The target was a DUF3592 domain-containing protein from Pseudomonas. Its site comprised a stretch of β-sheet, a neighboring loop and part of a helix.

Target sequence: MKIGTFIKVGAWTAALFFGVKEILTLQSWTETSATVTTISYSRHSDSKRLGGGYYTVFIDVAYEVNGTRYTDRSSTDISLASLQTYLKLYKPGTRMKLKYDPKEPWESEVITPGWRG

Starting nanobody: EVQLVESGGGVVQPGRSLRLSCAASGFSISDDDMHWVRQAPGKGLEWIGNIEPDGDTLYNPSLKSLVTISRDDSTNTLYLQMNSLRAEDTAIYYCARYGFDETEDEGIYYIESWGKGTLVTVSS

Backbone model:
Amino acid sequence: MKIGTFIKVGAWTAALFFGVKEILTLQSWTETSATVTTISYSRHSDSKRLGGGYYTVFIDVAYEVNGTRYTDRSSTDISLASLQTYLKLYKPGTRMKLKYDPKEPWESEVITPGWRG
Amino acid sequence: EVQLVESGGGVVQPGRSLRLSCAASGFSISDDDMHWVRQAPGKGLEWIGNIEPDGDTLYNPSLKSLVTISRDDSTNTLYLQMNSLRAEDTAIYYCARYGFDETEDEGIYYIESWGKGTLVTVSS
């Protein structure tokens, strides 16, 4: 068996294994409700993007898993015109949809429809 | 010193109504964006709604038909009227003063202060 053939077979097998594991991991994440604790924004006046500027909006969210509190910070870029709508939709106390890894509950993602556009 | 004191909680039967009060001191509730939030056992905070300085209200869509927020500026008191209470409405209810700090390019909206809460238990 040539060394080059062994390396290629090993690399293909490893890549397939990691790909399947990643898919199974995403499917095993648990959906829950998280609460916005803060919303903040920073204006970026760089004319290279969005015709003269944009906001990056941040939310901090909190959720519980088996009595333990976890937090996450999520962000999205929005047009300058969307700021007031976002501040009303995602104010502190707003419930968000979130998925977390039940094996590592601090790993999470906000999945609320419309949050990212 | 800013203080918010909730009252009016207790044990109520399902289907009944209840009005909660929040007595504010150290600031005028007509100057700030005032909110009601709640926390059910084992769950995170849930926003109920707010009343803005101009008197406009906004409610959590899932609760909109069940709640009404009002205030009495002469007594500096915020109210939450709740109707058709269900077991899932069992929670600690808080009034909250929200803060908004901004500069030219940045801003942050947060809960600046809140009270110790009042417990509502919906049980037969």
């Amino acid at each position: 068996m040539k060394i080059g053939t062994f390396i290629k077979v090993g690399a293909w097998t490893a890549a397939l294994f990691f790909g399947v594991k990643e898919i199974l991991t995403l499917q095993s994440w648990t959906e829950t409700s998280a609460t916005v604790t803060t919303i903040s924004y920073s204006r970026h006046s760089d004319s290279k993007r969005l015709g003269g500027g944009y906001y990056t909006v941040f939310i901090d969210v909190a959720y519980e898993v088996n009595g333990t509190r976890y937090t996450d910070r999520s962000s999205t870029d929005i047009s300058l015109a969307s700021l007031q709508t976002y501040l009303k939709l995602y104010k502190p106390g707003t419930r968000m949809k979130l998925k977390y890894d039940p094996k590592e509950p601090w790993e999470s993602e906000v999945i609320t429809p419309g949050w990212r556009g | 010193e800013v203080q918010l004191v909730e009252s009016g909680g207790g044990v109520v039967q399902p289907g009944r109504s209840l009005r909660l009060s929040c007595a504010a001191s150290g600031f005028s509730i007509s100057d700030d964006d005032m909110h009601w939030v709640r926390q059910a056992p084992g769950k995170g905070l849930e926003w109920i709604g707010n009343i803005e300085p101009d008197g406009d209200t906004l409610y959590n869509p899932s609760l909109k038909s069940l709640v009404t927020i009002s205030r009495d500026d002469s007594t500096n008191t915020l109210y939450l009227q709740m109707n058709s209470l269900r077991a899932e409405d069992t929670a600690i209810y808080y009034c909250a003063r929200y803060g908004f700090d901004e500069t030219e390019d940045e801003g942050i909206y947060y809960i600046e202060s809140w009270g110790k809460g009042t417990l509502v238990t919906v049980s037969s």

Every structure and outcome here was computed, so statements about binding are predictions, not measurements. Numbering is sequential along each chain.

The binder's CDR3 paired backbone to backbone with the target strand at I39, Y41 and R43, and gathered side chains around target P92. Framework residues L45, E46 and W47 met target T35, K91, G93 and R95. This design was the first reference, the running best against which a candidate was judged.

The first candidate changed D to T at position 105 and Y to R at position 109. Their backbones had bonded to target R43 and I39 respectively, and Y109 had rested against I39, K91 and P92. The pair was computed to be strongly unfavorable. No reliable pose emerged, though arginine plausibly suited this largely nonpolar patch poorly.

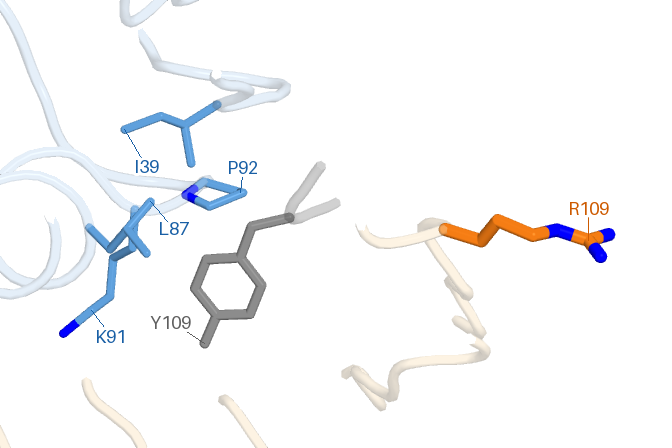
Y to R at position 109, overlaid on the reference pose near target I39, K91 and P92, with the old side chain gray, the new orange and target residues blue. Throughout, dashed lines are the polar contacts of just the one model drawn; the text counts only contacts that most of the models share.

Y to S at position 109 replaced the same ring by itself. This was computed to be highly unfavorable, and the binder could not be placed with confidence. Small, polar serine probably left target I39 and P92 uncovered.

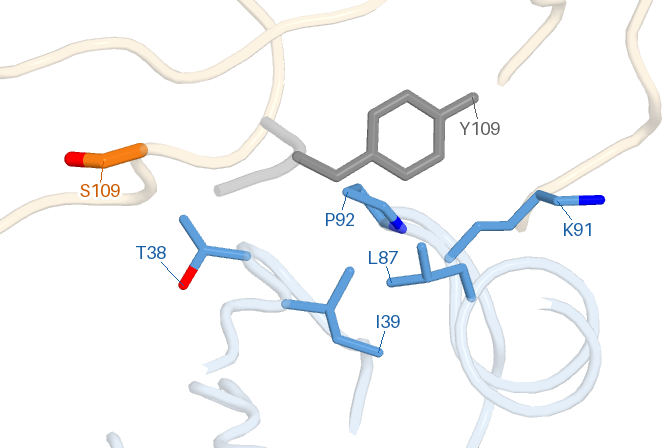
Y to S at position 109, overlaid on the reference pose beside target I39 and P92.

Next came Y to V at position 109, facing that same patch. Computed to be favorable, it became the reference. Valine kept the backbone bond and the packing against target I39 and P92, but lost K91. A hydrophobic, strand-favoring side chain apparently fitted better than the bulky ring.

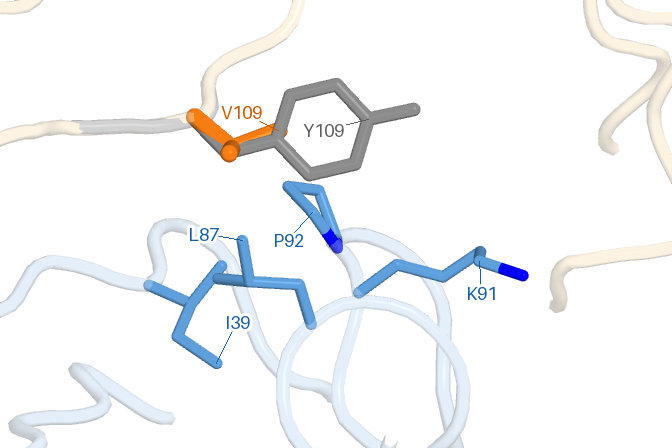
Y to V at position 109, with target I39, K91 and P92.

N to E at position 50 came with G to S at position 107. Binder N50, in CDR2, had no consistent partner, while G107 had paired with the backbone of target Y41. The result was computed to be very unfavorable, with no dependable pose. A side chain at 107 may have crowded the pairing, but the added charge could also have mattered.

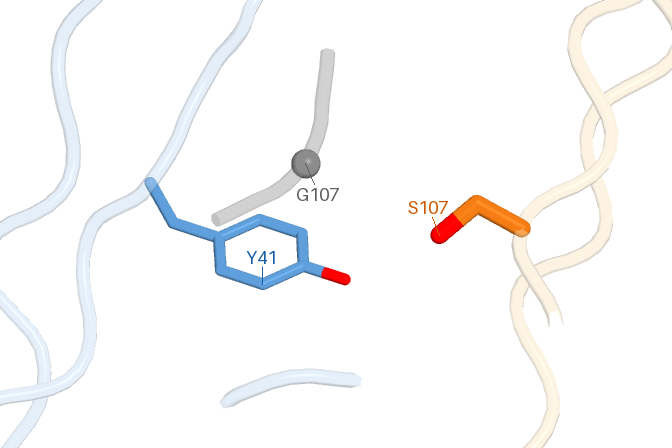
G to S at position 107, overlaid on the reference pose by target Y41.

Another candidate combined L to D at position 58, D to T at position 105 and I to T at position 108. The old residues had met target K88, the R43 backbone and S40, respectively. This set was computed to be favorable and was carried forward whole. Both threonines preserved the existing contacts, while D58 in CDR2 formed salt bridges with target K88 and K91. Charge complementarity was a plausible reason, though no substitution was isolated.

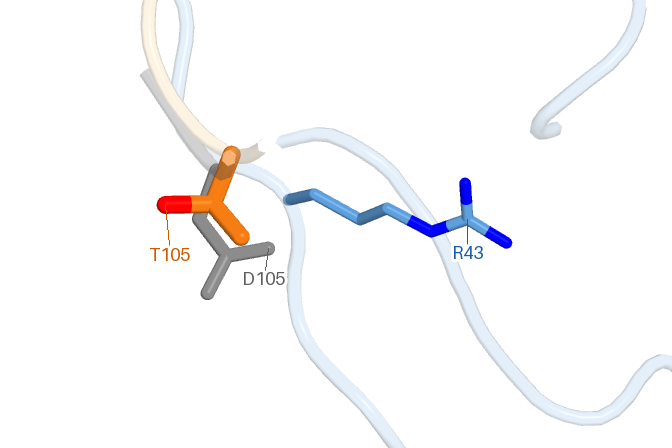
D to T at position 105, with target R43.

F to M at position 100 replaced a CDR3 ring lying against target Y41. The effect was computed to be about neutral, so F100 stayed. Methionine leaned on the same tyrosine, suggesting that this contact did not require an aromatic ring.

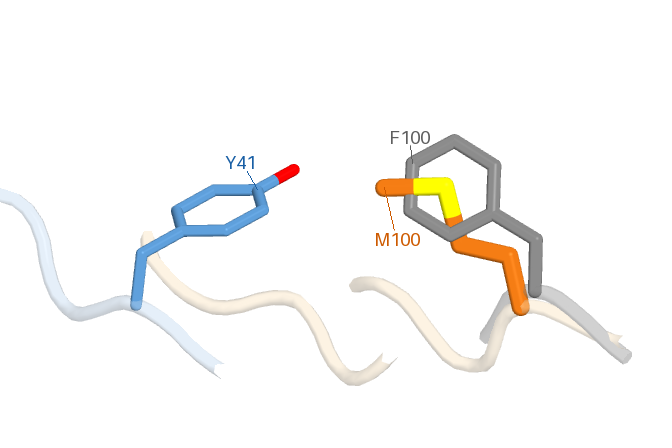
F to M at position 100, with target Y41.

T to S at position 108, V to Y at position 109 and I to R at position 111 altered the residues covering target S40, I39 and P92. Together they were computed to be sharply unfavorable, leaving the pose uncertain. Tyrosine had been accommodated at the start, so suspicion fell mainly on the charge introduced beside P92.

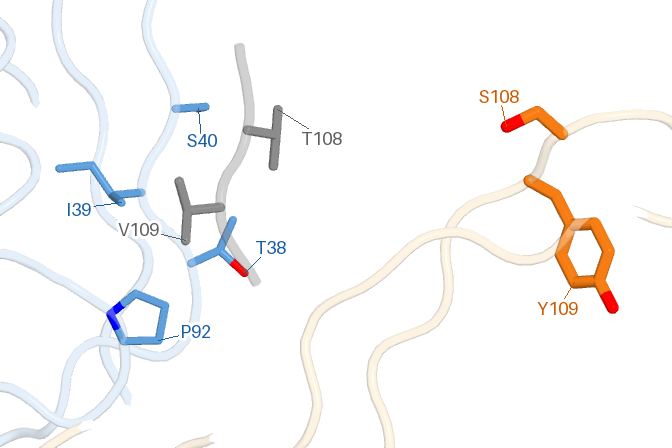
V to Y at position 109 and T to S at position 108, overlaid on the reference pose near target I39, S40 and P92.

E to S at position 106 was paired with V to P at position 109. Binder E106 had lain against target S42, and V109 had bonded to the I39 backbone. This candidate was computed to be strongly unfavorable and gave no trustworthy complex. Proline lacks an amide hydrogen and could have interrupted the strand pairing.

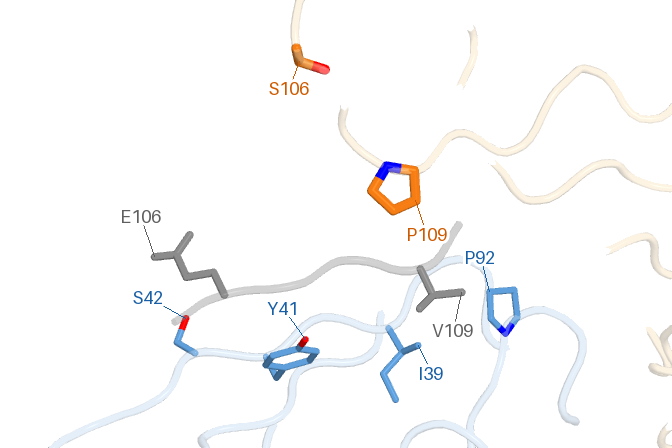
V to P at position 109 and E to S at position 106, overlaid on the reference pose near target I39 and S42.

Then came D to A at position 58, Y to F at position 98 and E to H at position 102. Binder D58 had engaged the target lysines, Y98 had hydrogen-bonded to the P92 backbone, and E102 to Y41. The combination was computed to be unfavorable. A58 had no stable partner, F98 still covered P92 but lacked the bonding hydroxyl, and H102 only grazed Y41. Any of these polar losses could have contributed.

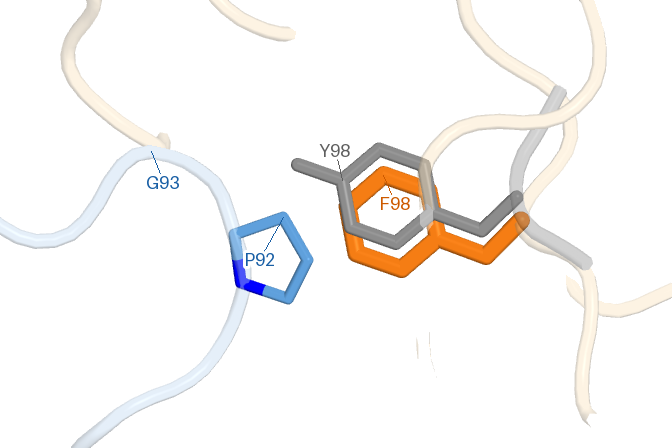
Y to F at position 98, with target P92 and G93.

Y to W at position 110 accompanied I to L at position 111. Binder Y110 had brushed target T37, T38 and P92, while I111 had sat against P92. Though conservative, the pair was computed to be highly unfavorable. Added bulk or altered branching may have spoiled the fit, but no reliable contacts were available to explain it.

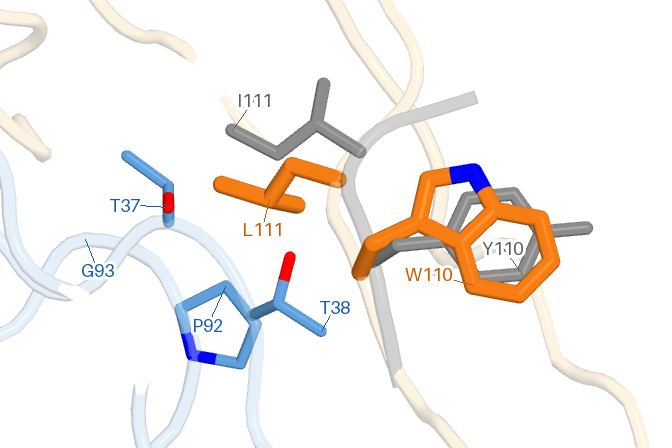
I to L at position 111 and Y to W at position 110, with target T37, T38 and P92.

The next candidate carried Y to F at position 98, F to L at position 100 and G to Y at position 107. Binder Y98 had held target P92, and the other two had met Y41. It was computed to be very unfavorable, with no convincing placement. Losing the hydroxyl and forcing a ring into glycine's place were both plausible causes.

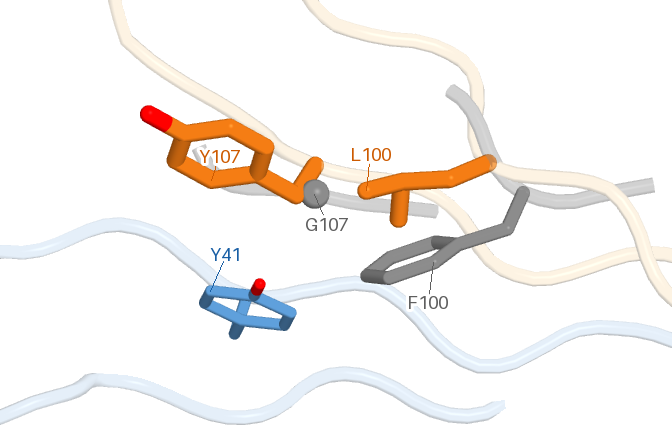
G to Y at position 107 and F to L at position 100, with target Y41.

E to S at position 106 and V to P at position 109 returned with Y to Q at position 110. The old residues had touched target S42, I39 and P92 and skimmed T37 and T38. The trio was computed to be markedly unfavorable, its pose unresolved. Glutamine offered no rescue, and proline remained the likeliest problem.

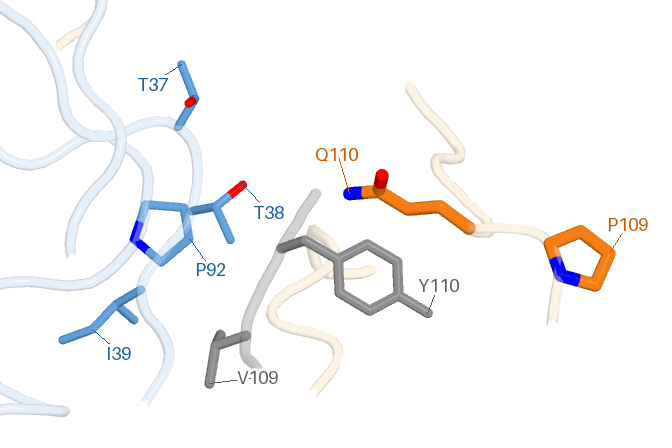
V to P at position 109 and Y to Q at position 110, overlaid on the reference pose near target T38, I39 and P92.

D to E at position 58, G to Y at position 107 and Y to D at position 110 followed. These positions had engaged the target lysines, paired with Y41 and lightly met T37, T38 and P92, respectively. The outcome was computed to be strongly unfavorable, without a credible pose. Since glutamate retained the charge, the CDR3 substitutions seemed more suspect.

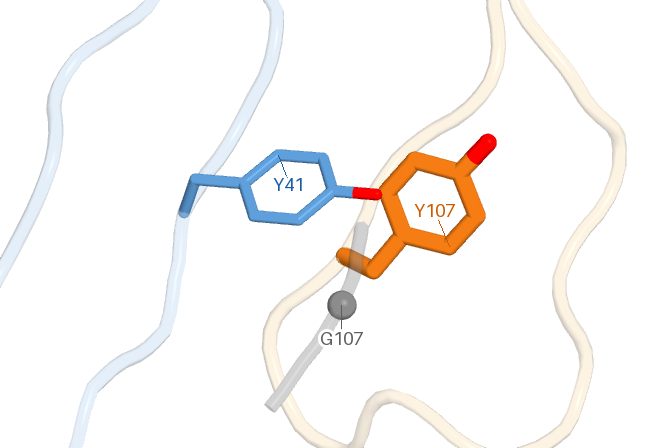
G to Y at position 107, with target Y41.

I to R at position 111 was then tested alone, replacing the isoleucine against target P92. It was computed to be severely unfavorable, and no pose was well supported. This substitution could therefore account for the earlier result that included it, probably because a long, charged side chain matched the proline ring badly.

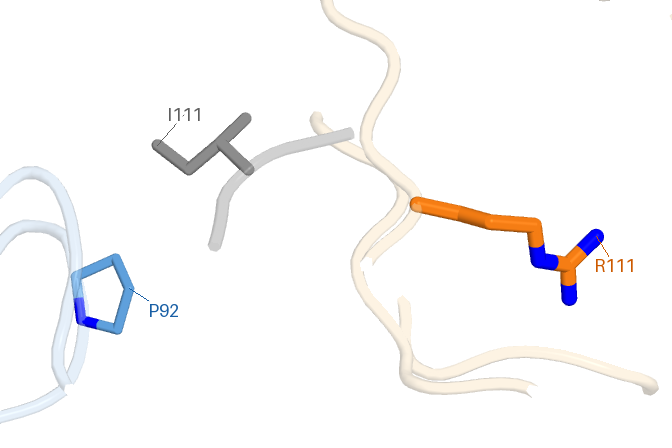
I to R at position 111, overlaid on the reference pose beside target P92.

T to I at position 108 and V to L at position 109 changed the residues lying on target S40 and on I39 and P92. The pair was computed to be favorable and became the reference. I108 retained S40, while L109 kept valine's contacts and regained K91. Leucine may have supplied reach without tyrosine's bulk, although isoleucine could share the credit.

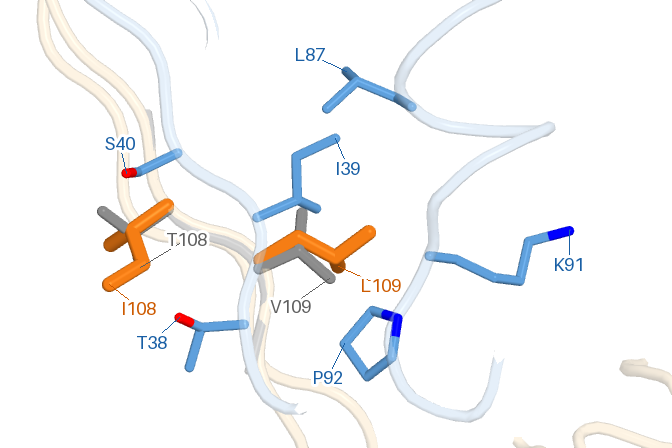
V to L at position 109 and T to I at position 108, with target I39, S40, K91 and P92.

G to K at position 107 changed only the glycine paired with target Y41. It was computed to be highly unfavorable, with no dependable complex. Alongside the serine and tyrosine candidates, this suggested either little room for a side chain or a backbone shape that needed glycine.

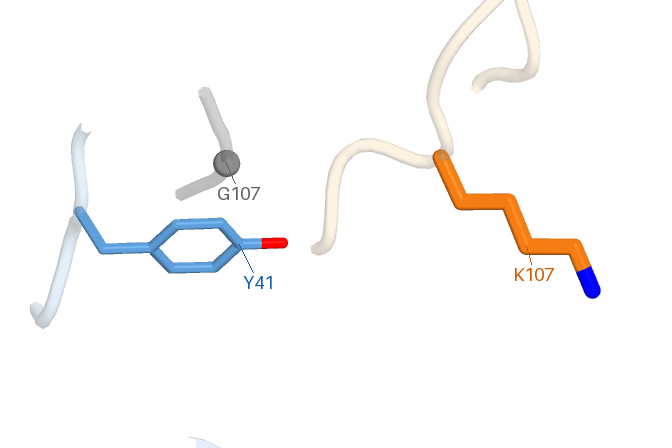
G to K at position 107, overlaid on the reference pose by target Y41.

The best design overall was: EVQLVESGGGVVQPGRSLRLSCAASGFSISDDDMHWVRQAPGKGLEWIGNIEPDGDTDYNPSLKSLVTISRDDSTNTLYLQMNSLRAEDTAIYYCARYGFDETETEGILYIESWGKGTLVTVSS

It differed from the start by L to D at position 58, D to T at position 105 and Y to L at position 109, and was computed to be far more favorable, with moderate confidence in the modeled interface. In this model, binder D58 kept its salt bridge to target K88 but not to K91, and the binder's G44 backbone bonded to R95.

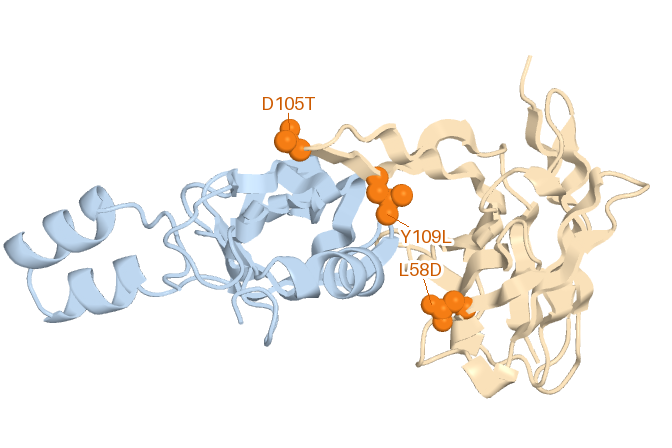
The final complex, with the target pale blue, the binder pale orange and side chains differing from the start as orange spheres.

The predictions favored a CDR3 that paired with the target strand through binder positions 105, 107 and 109, with glycine at 107 and an aliphatic side chain at 109, leucine in the best design. Around target P92 they favored retaining isoleucine at 111 and tyrosines at 98 and 110, though the tyrosines were changed only in combinations. Target Y41 accepted phenylalanine or methionine at binder position 100. Acidic residues at 58, facing K88, and at 102, facing Y41, had support from grouped substitutions, while framework residues 44 to 47 supplied contacts that went untested. The predictions argued against replacing glycine at 107, against serine and probably arginine or proline at 109, and against arginine at 111.